# Varying a minibinder against NrdR

Our target is the bacterial transcriptional repressor NrdR.

Target sequence: MQCPFCASEDTRVIDSRPVEEGSAIRRRRECVSCGNRFTTYERADIPLIVRKRDGRLEPFEIDKVRAGLHSALADRPVEAKRLERMLVQIRDDARAQGRVVSSDDIGRAVLEHLAGIDHVAYLRFASVYKEFEGTVDFEREMAELQRREG

Starting minibinder: SKEEDYKQALKAAAKYFKEIKNLKNIEKIAEKFLKNIKKYSIIALELALEALKIRLNILKKKSKFSEEEKKIIKRIEKKFKEIEEKMKKLKSQ

The two are predicted to dock like this:
Amino acid sequence: MQCPFCASEDTRVIDSRPVEEGSAIRRRRECVSCGNRFTTYERADIPLIVRKRDGRLEPFEIDKVRAGLHSALADRPVEAKRLERMLVQIRDDARAQGRVVSSDDIGRAVLEHLAGIDHVAYLRFASVYKEFEGTVDFEREMAELQRREG
Amino acid sequence: SKEEDYKQALKAAAKYFKEIKNLKNIEKIAEKFLKNIKKYSIIALELALEALKIRLNILKKKSKFSEEEKKIIKRIEKKFKEIEEKMKKLKSQ
């Protein structure tokens, strides 16, 4: 691995330890050329692919989901920590379903989380995600929220 | 109770959404909220305002706007901001 200080390729691992409950490896490295030490982390790279409604495939981008949630929750009393936990849960649940997930499944997962957190944000997100065109769409989502309250 | 107030607020928001057919309906409902803002709970105002915003966005997608309609939209958006500011003051009490 190239040294980040002097660009030498002559670096060696001097320590390795599992971290993050075994899901990553922390390595301490030393550059033989300049003597500097640095830390690297190794994690599995399991690409998650999103199938769009038109059939296109594109990589899952958690920042797109974060932006949508941030917009839906912009004026709501929801802590940033809770938003980040929701993002992690949505990503992890999508990964558990396989390597390819539909954009519809991601949107439904977002709505399920929002329904338990803030109904204004739920309606805001649903109106865009489901492309509301009329009264029937809105009444359907209001009825869904009422069922979850029961 | 808080649960009953919430259920009423949801039903009211759905009723407003159903009654809206054009931009002037949105403006009239927003003005009603401004004139009577203390008569509504915060959650009722929040849900109703979101219903109005969603309906406005739907109308914006389906219509080319005349200059008169653009003026109405600006008035509606101004009223939305006024409602938000008044709700903010009520929350701070």
């Amino acid at each position: 691995m190239q040294c980040p200080f002097c660009a030498s390729e002559d670096t060696r691992v001097i320590d390795s330890r599992p971290v993050e409950e075994g899901s990553a490896i922390r390595r301490r490295r030393e550059c033989v050329s300049c003597g500097n030490r640095f830390t690297t982390y190794e994690r599995a790279d399991i690409p998650l692919i999103v199938r769009k409604r038109d059939g296109r495939l594109e990589p899952f981008e958690i920042d797109k989901v974060r932006a949508g949630l941030h917009s839906a929750l912009a004026d709501r009393p929801v802590e940033a920590k809770r938003l980040e936990r929701m993002l992690v849960q949505i990503r992890d649940d999508a990964r558990a379903q396989g390597r390819v997930v539909s954009s519809d499944d991601i949107g439904r997962a977002v709505l399920e989380h929002l329904a338990g957190i803030d109904h204004v944000a739920y309606l805001r997100f649903a109106s865009v995600y489901k492309e509301f065109e009329g009264t029937v769409d809105f009444e359907r989502e209001m009825a869904e929220l009422q069922r979850r309250e029961g | 109770s808080k649960e009953e107030d919430y259920k009423q607020a949801l039903k009211a928001a759905a009723k407003y959404f159903k009654e809206i057919k054009n931009l002037k309906n949105i403006e009239k409902i927003a003005e009603k909220f401004l004139k009577n803002i203390k008569k509504y709970s915060i959650i009722a105002l929040e849900l109703a305002l979101e219903a109005l915003k969603i309906r406005l966005n739907i109308l914006k997608k389906k219509s080319k706007f005349s200059e008169e309609e653009k003026k109405i939209i600006k008035r509606i958006e101004k009223k939305f901001k006024e409602i938000e500011e008044k709700m903010k003051k009520l929350k701070s009490q």

Every structure and outcome here is predicted by a model, and none has been tested at the bench.

## 1. A51→Y

We begin in the binder's third helix, where A51 rests against the target's F138, and swap its methyl group for a tyrosine side chain. The variant is disfavored by the calculation. The binder can no longer be placed reliably, perhaps because there is too little room for a ring. The starting sequence remains our working design.

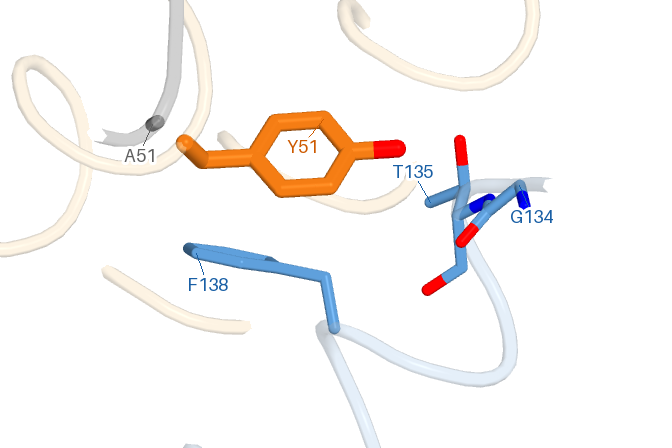
A51→Y near target G134, T135 and F138, with the old side chain gray, the new one orange and target residues blue. Each close-up shows one of several predicted models, with close polar atoms joined by dashes; the discussion ignores those that don't recur across predictions.

## 2. I58→L

Further along that helix, I58 touches the target's loop residues F132 and E133. What does leucine do here? The calculation has no real preference, so we keep isoleucine. L58 holds the same contacts and adds target G134. Elsewhere, binder K7 reaches target E149, while binder Y6 loses that contact and its hydrogen bond to target H119, and binder K18 leaves target T135. Either branched hydrocarbon seems to suit this loop.

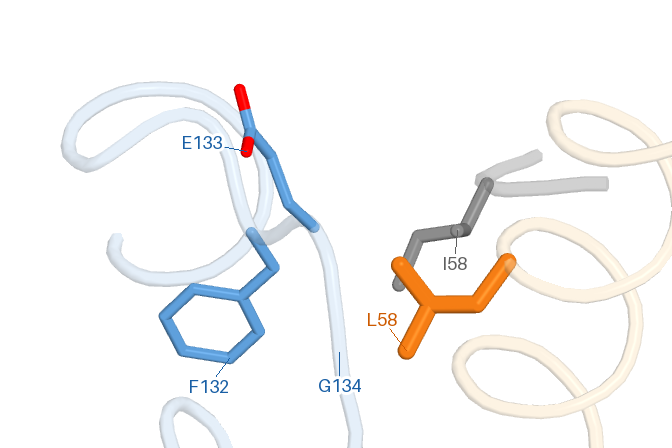
I58→L beside target F132, E133 and G134.

## 3. E50→I

Binder E50, also in helix 3, lies against target V120 and R124 and forms a salt bridge with the arginine. We make it isoleucine. The calculation disfavors this mutation, and the binding arrangement becomes uncertain. A hydrocarbon could suit the valine, but it cannot pair with a positive charge, which is the likely cost.

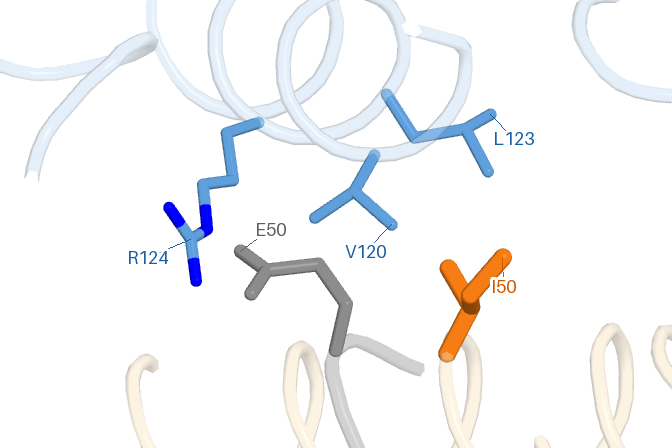
E50→I with target V120, L123 and R124.

## 4. L47→K

One turn back, binder L47 contacts target H119 and V120. Suppose we put lysine there. This variant is disfavored, with no dependable model of the complex. Presumably a charged group, which needs water or a partner, is a poor substitute for leucine against the valine.

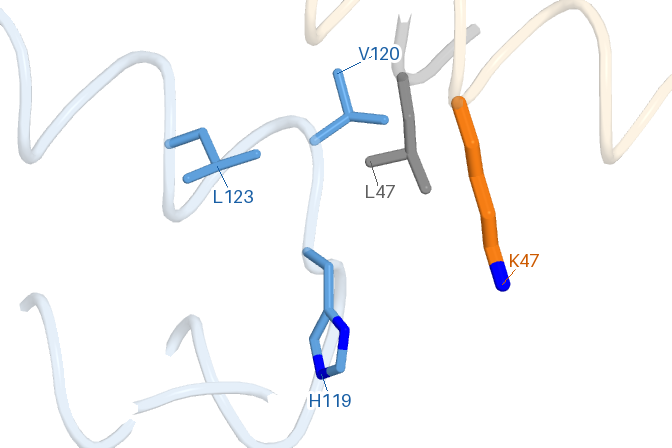
L47→K, overlaid on the working design's pose, near target H119, V120 and L123.

## 5. K7→Y

Now we cross to the binder's first helix, where K7 only grazes target Q146, and try tyrosine. The calculation favors the working design over this variant, whose position on the target is unresolved. So faint an original contact explains little, though lysine's charge or flexibility may matter.

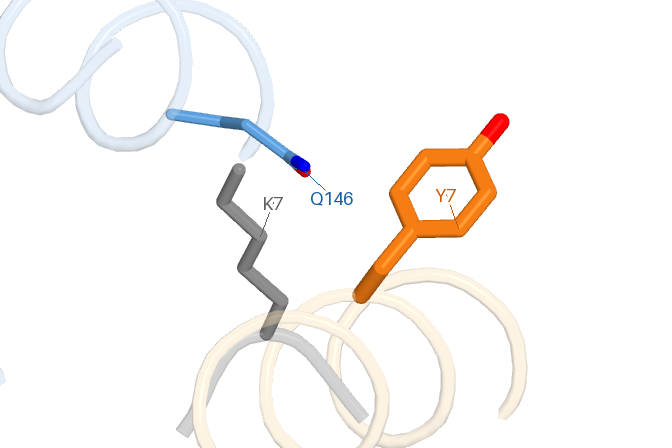
K7→Y next to target Q146.

## 6. E50→F

Let's return to binder E50, with its contact to target V120 and its salt bridge to R124, and substitute phenylalanine. The mutation is disfavored, and no trustworthy complex emerges. A branched side chain and an aromatic one have now fared alike, which points to what both lack: the negative charge.

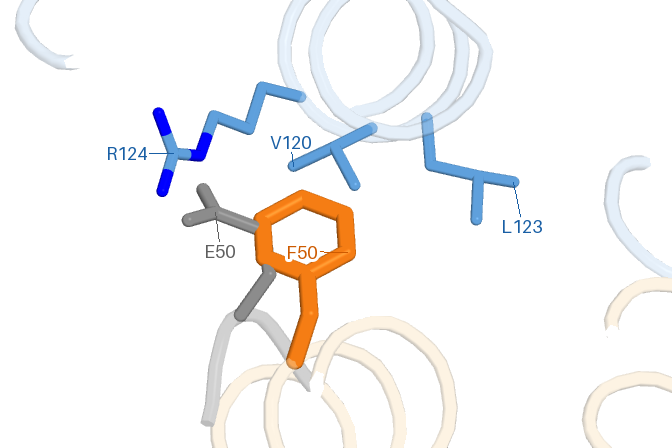
E50→F with target V120, L123 and R124.

## 7. L47→R

Here binder L47, the neighbor of target H119 and V120, becomes arginine. The calculation disfavors it and cannot settle on a placement. Taken with the lysine variant, this suggests that the patch prefers a nonpolar partner to a long, positively charged one.

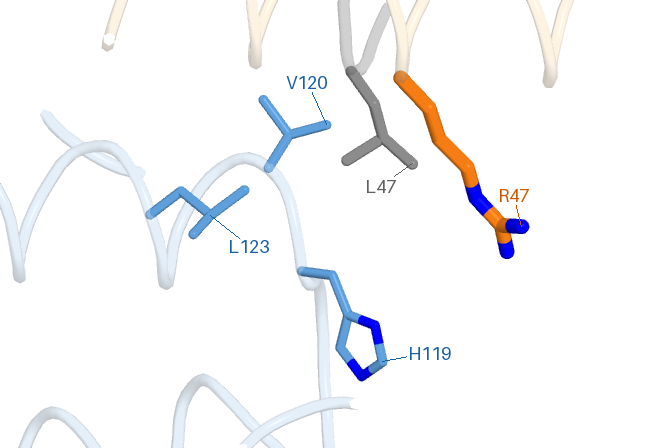
L47→R, superimposed on the working design's pose, beside target H119, V120 and L123.

## 8. I54→K

Binder I54, in helix 3, nestles among target L123, S127, F132 and F138. We change it to lysine. That is disfavored by the calculation, leaving the docking in doubt. These surroundings are mostly hydrophobic, so burying a charge among them is probably expensive.

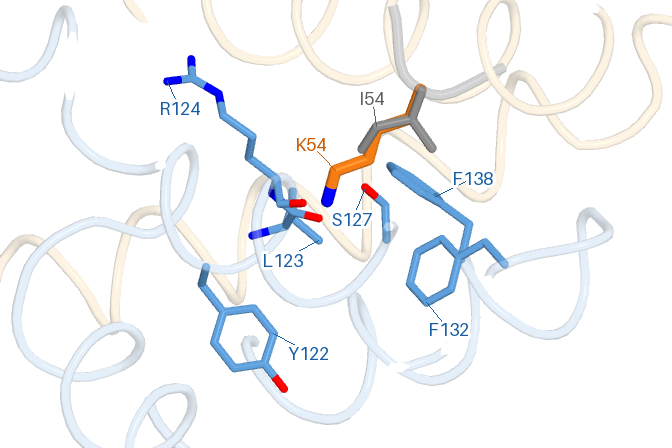
I54→K, placed in the working design's pose, among target residues including L123, S127, F132 and F138.

## 9. Y6→M

In helix 1, binder Y6 touches target H119 and E149 and makes a hydrogen bond to the histidine. What about methionine? The calculation strongly favors it, and this becomes our working design.

M6 keeps both neighbors without the hydrogen bond. Binder K7 now meets target E149, and binder K18 slips from target T135, but we saw those shifts in variant 2 with no benefit. A likelier explanation is that flexible methionine fits this spot more comfortably than a rigid ring.

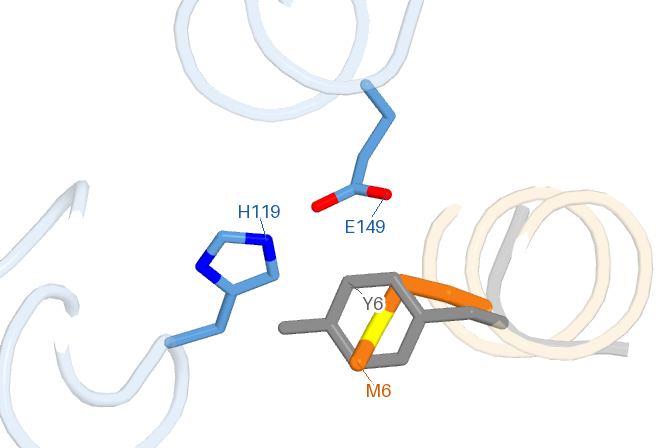
Y6→M with target H119 and E149.

## 10. K7→E

Next door, binder K7 now lies against target E149, and we reverse its charge with glutamate. The variant is disfavored relative to the new working design. E7 loses that contact and merely brushes target Q146. Repulsion between the glutamates is plausible, and the loss of positive charge would also account for the tyrosine result.

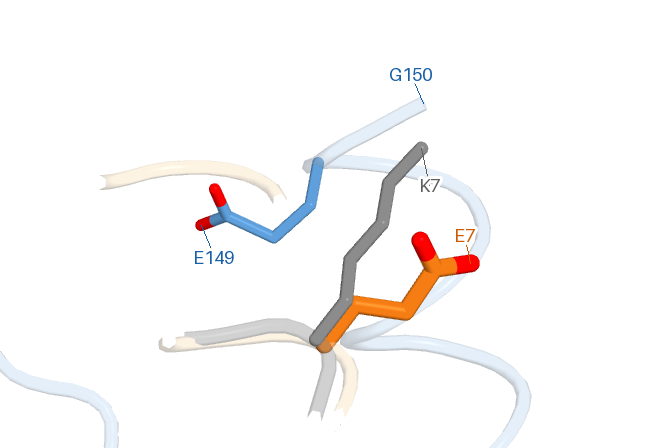
K7→E near target E149 and G150.

## 11. I54→L

We go back to binder I54, surrounded by target L123, S127, F132 and F138, and try its isomer, leucine. This is strongly disfavored, and the model offers no reliable binding arrangement. Notice that size and hydrophobicity have hardly changed. With both lysine and leucine losing out, the site appears to need isoleucine's particular shape.

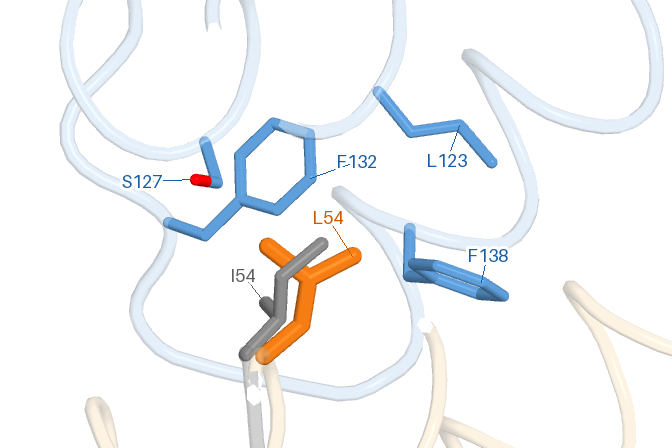
I54→L, overlaid on the working design's pose, among target L123, S127, F132 and F138.

## 12. K18→L

Binder K18, in helix 1, makes only glancing contact with target T135 and E139. We replace it with leucine. The calculation disfavors this by a wide margin, and the binder's placement turns uncertain. Attraction to E139 could matter even at a distance, but the contacts alone don't explain so large an effect.

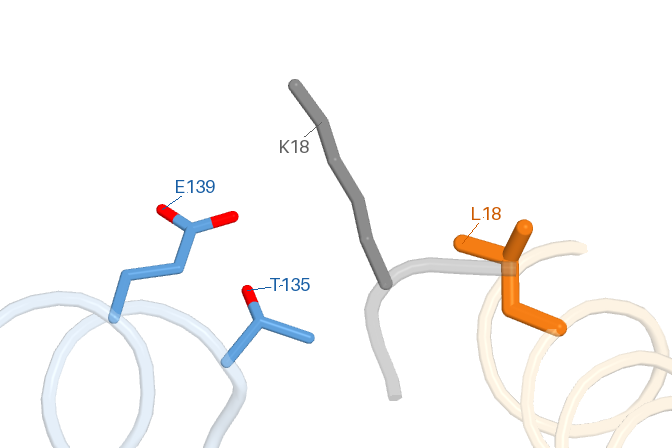
K18→L, set into the working design's pose, near target T135 and E139.

## 13. M87→I

Over in helix 4, binder M87 has no consistent contact with the target. We mutate it to isoleucine. The variant is favored by the calculation, so we carry it forward along with M6. I87 makes no lasting target contact either. It might help the binder's own helices fit together, but that is conjecture.

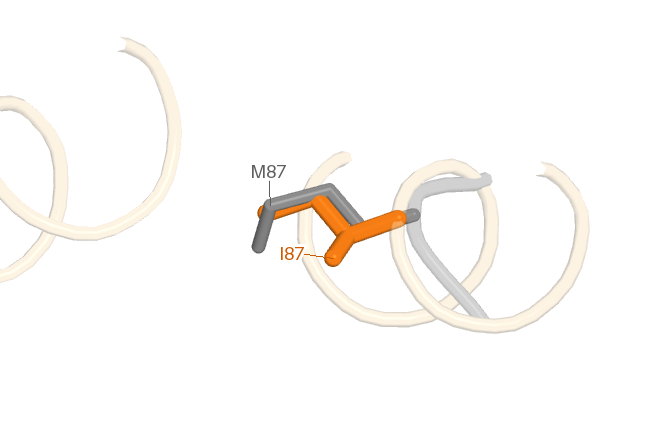
M87→I, with no target residue close enough to draw.

## 14. K64→E

Binder K64 sits in a loop, also without a regular partner on the target, and we turn it into glutamate. The mutation is heavily disfavored, with no well-defined complex to inspect. The contacts give us no reason, although reversing a charge could alter electrostatics within the binder or between the proteins. We keep lysine.

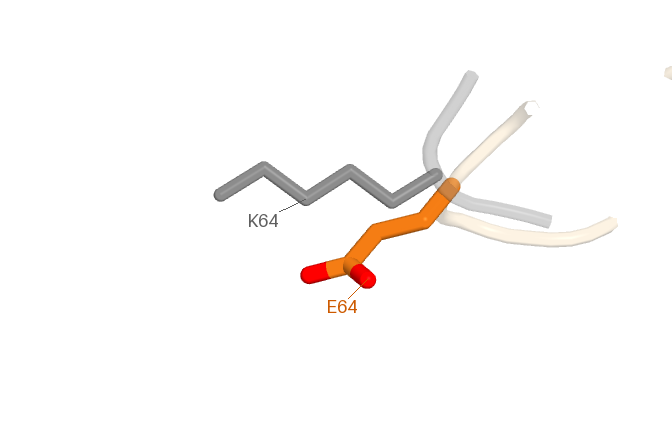
K64→E, superimposed on the working design's pose, with no target residue near enough to show.

## 15. L52→I

Binder L52 belongs to helix 3 but makes no persistent target contact. We exchange it for isoleucine. The calculation favors this mutation, and it joins the working design. I52 still has no stable partner on the target, yet binder R55 gains contact with target T135 while binder I58 loses target E133. The altered branching may subtly reposition the helix.

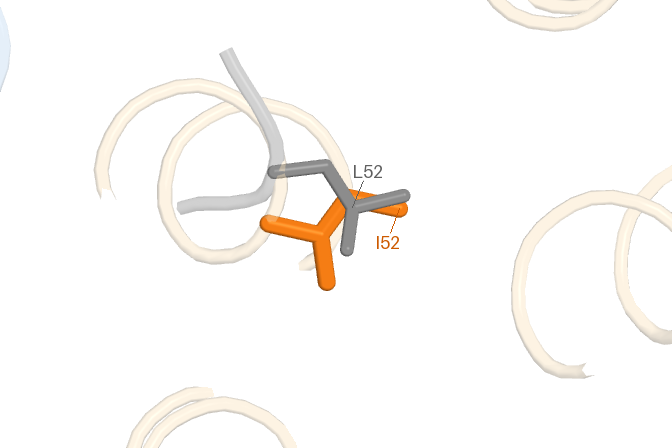
L52→I, with no target residue within drawing range.

## What this target wants from a binder

Our best design combines Y6→M, M87→I and L52→I. It is strongly favored over the start, and its interface is predicted with confidence.

Final sequence: SKEEDMKQALKAAAKYFKEIKNLKNIEKIAEKFLKNIKKYSIIALELALEAIKIRLNILKKKSKFSEEEKKIIKRIEKKFKEIEEKIKKLKSQ

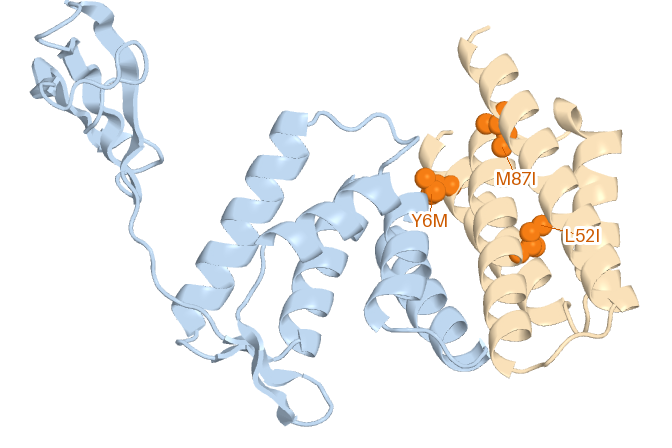
The final complex, with the target pale blue, the binder pale orange and the side chains from Y6→M, L52→I and M87→I as orange spheres.

So what should we take home? The predictions favor a largely nonpolar face built from binder helices 1 and 3. In helix 3, that means isoleucine at 54 among target L123, F132 and F138, a small residue at 51 against F138, and leucine at 47 against H119 and V120. Position 58 accepts isoleucine or leucine. In helix 1, methionine is preferred to tyrosine at 6, beside target H119 and E149. Binder L10 and A14 cover target M142, and binder F17 meets target T135 and F138, though we have no variants at those positions.

Around that face, the predictions favor complementary charges: binder E50 against target R124, and binder K7 beside target E149. The final model also shows a salt bridge from binder E46 to target R76 and a hydrogen bond from binder K61 to the backbone of target F132, neither probed by mutation.

On the binder, the calculations advise against bulk at 51, positive charge at 47 or 54, leucine at 54, and hydrophobic replacements at 50. They also favor keeping lysine at 18 and 64 and using isoleucine at 52 and 87, so residues with little or no target contact deserve our attention too.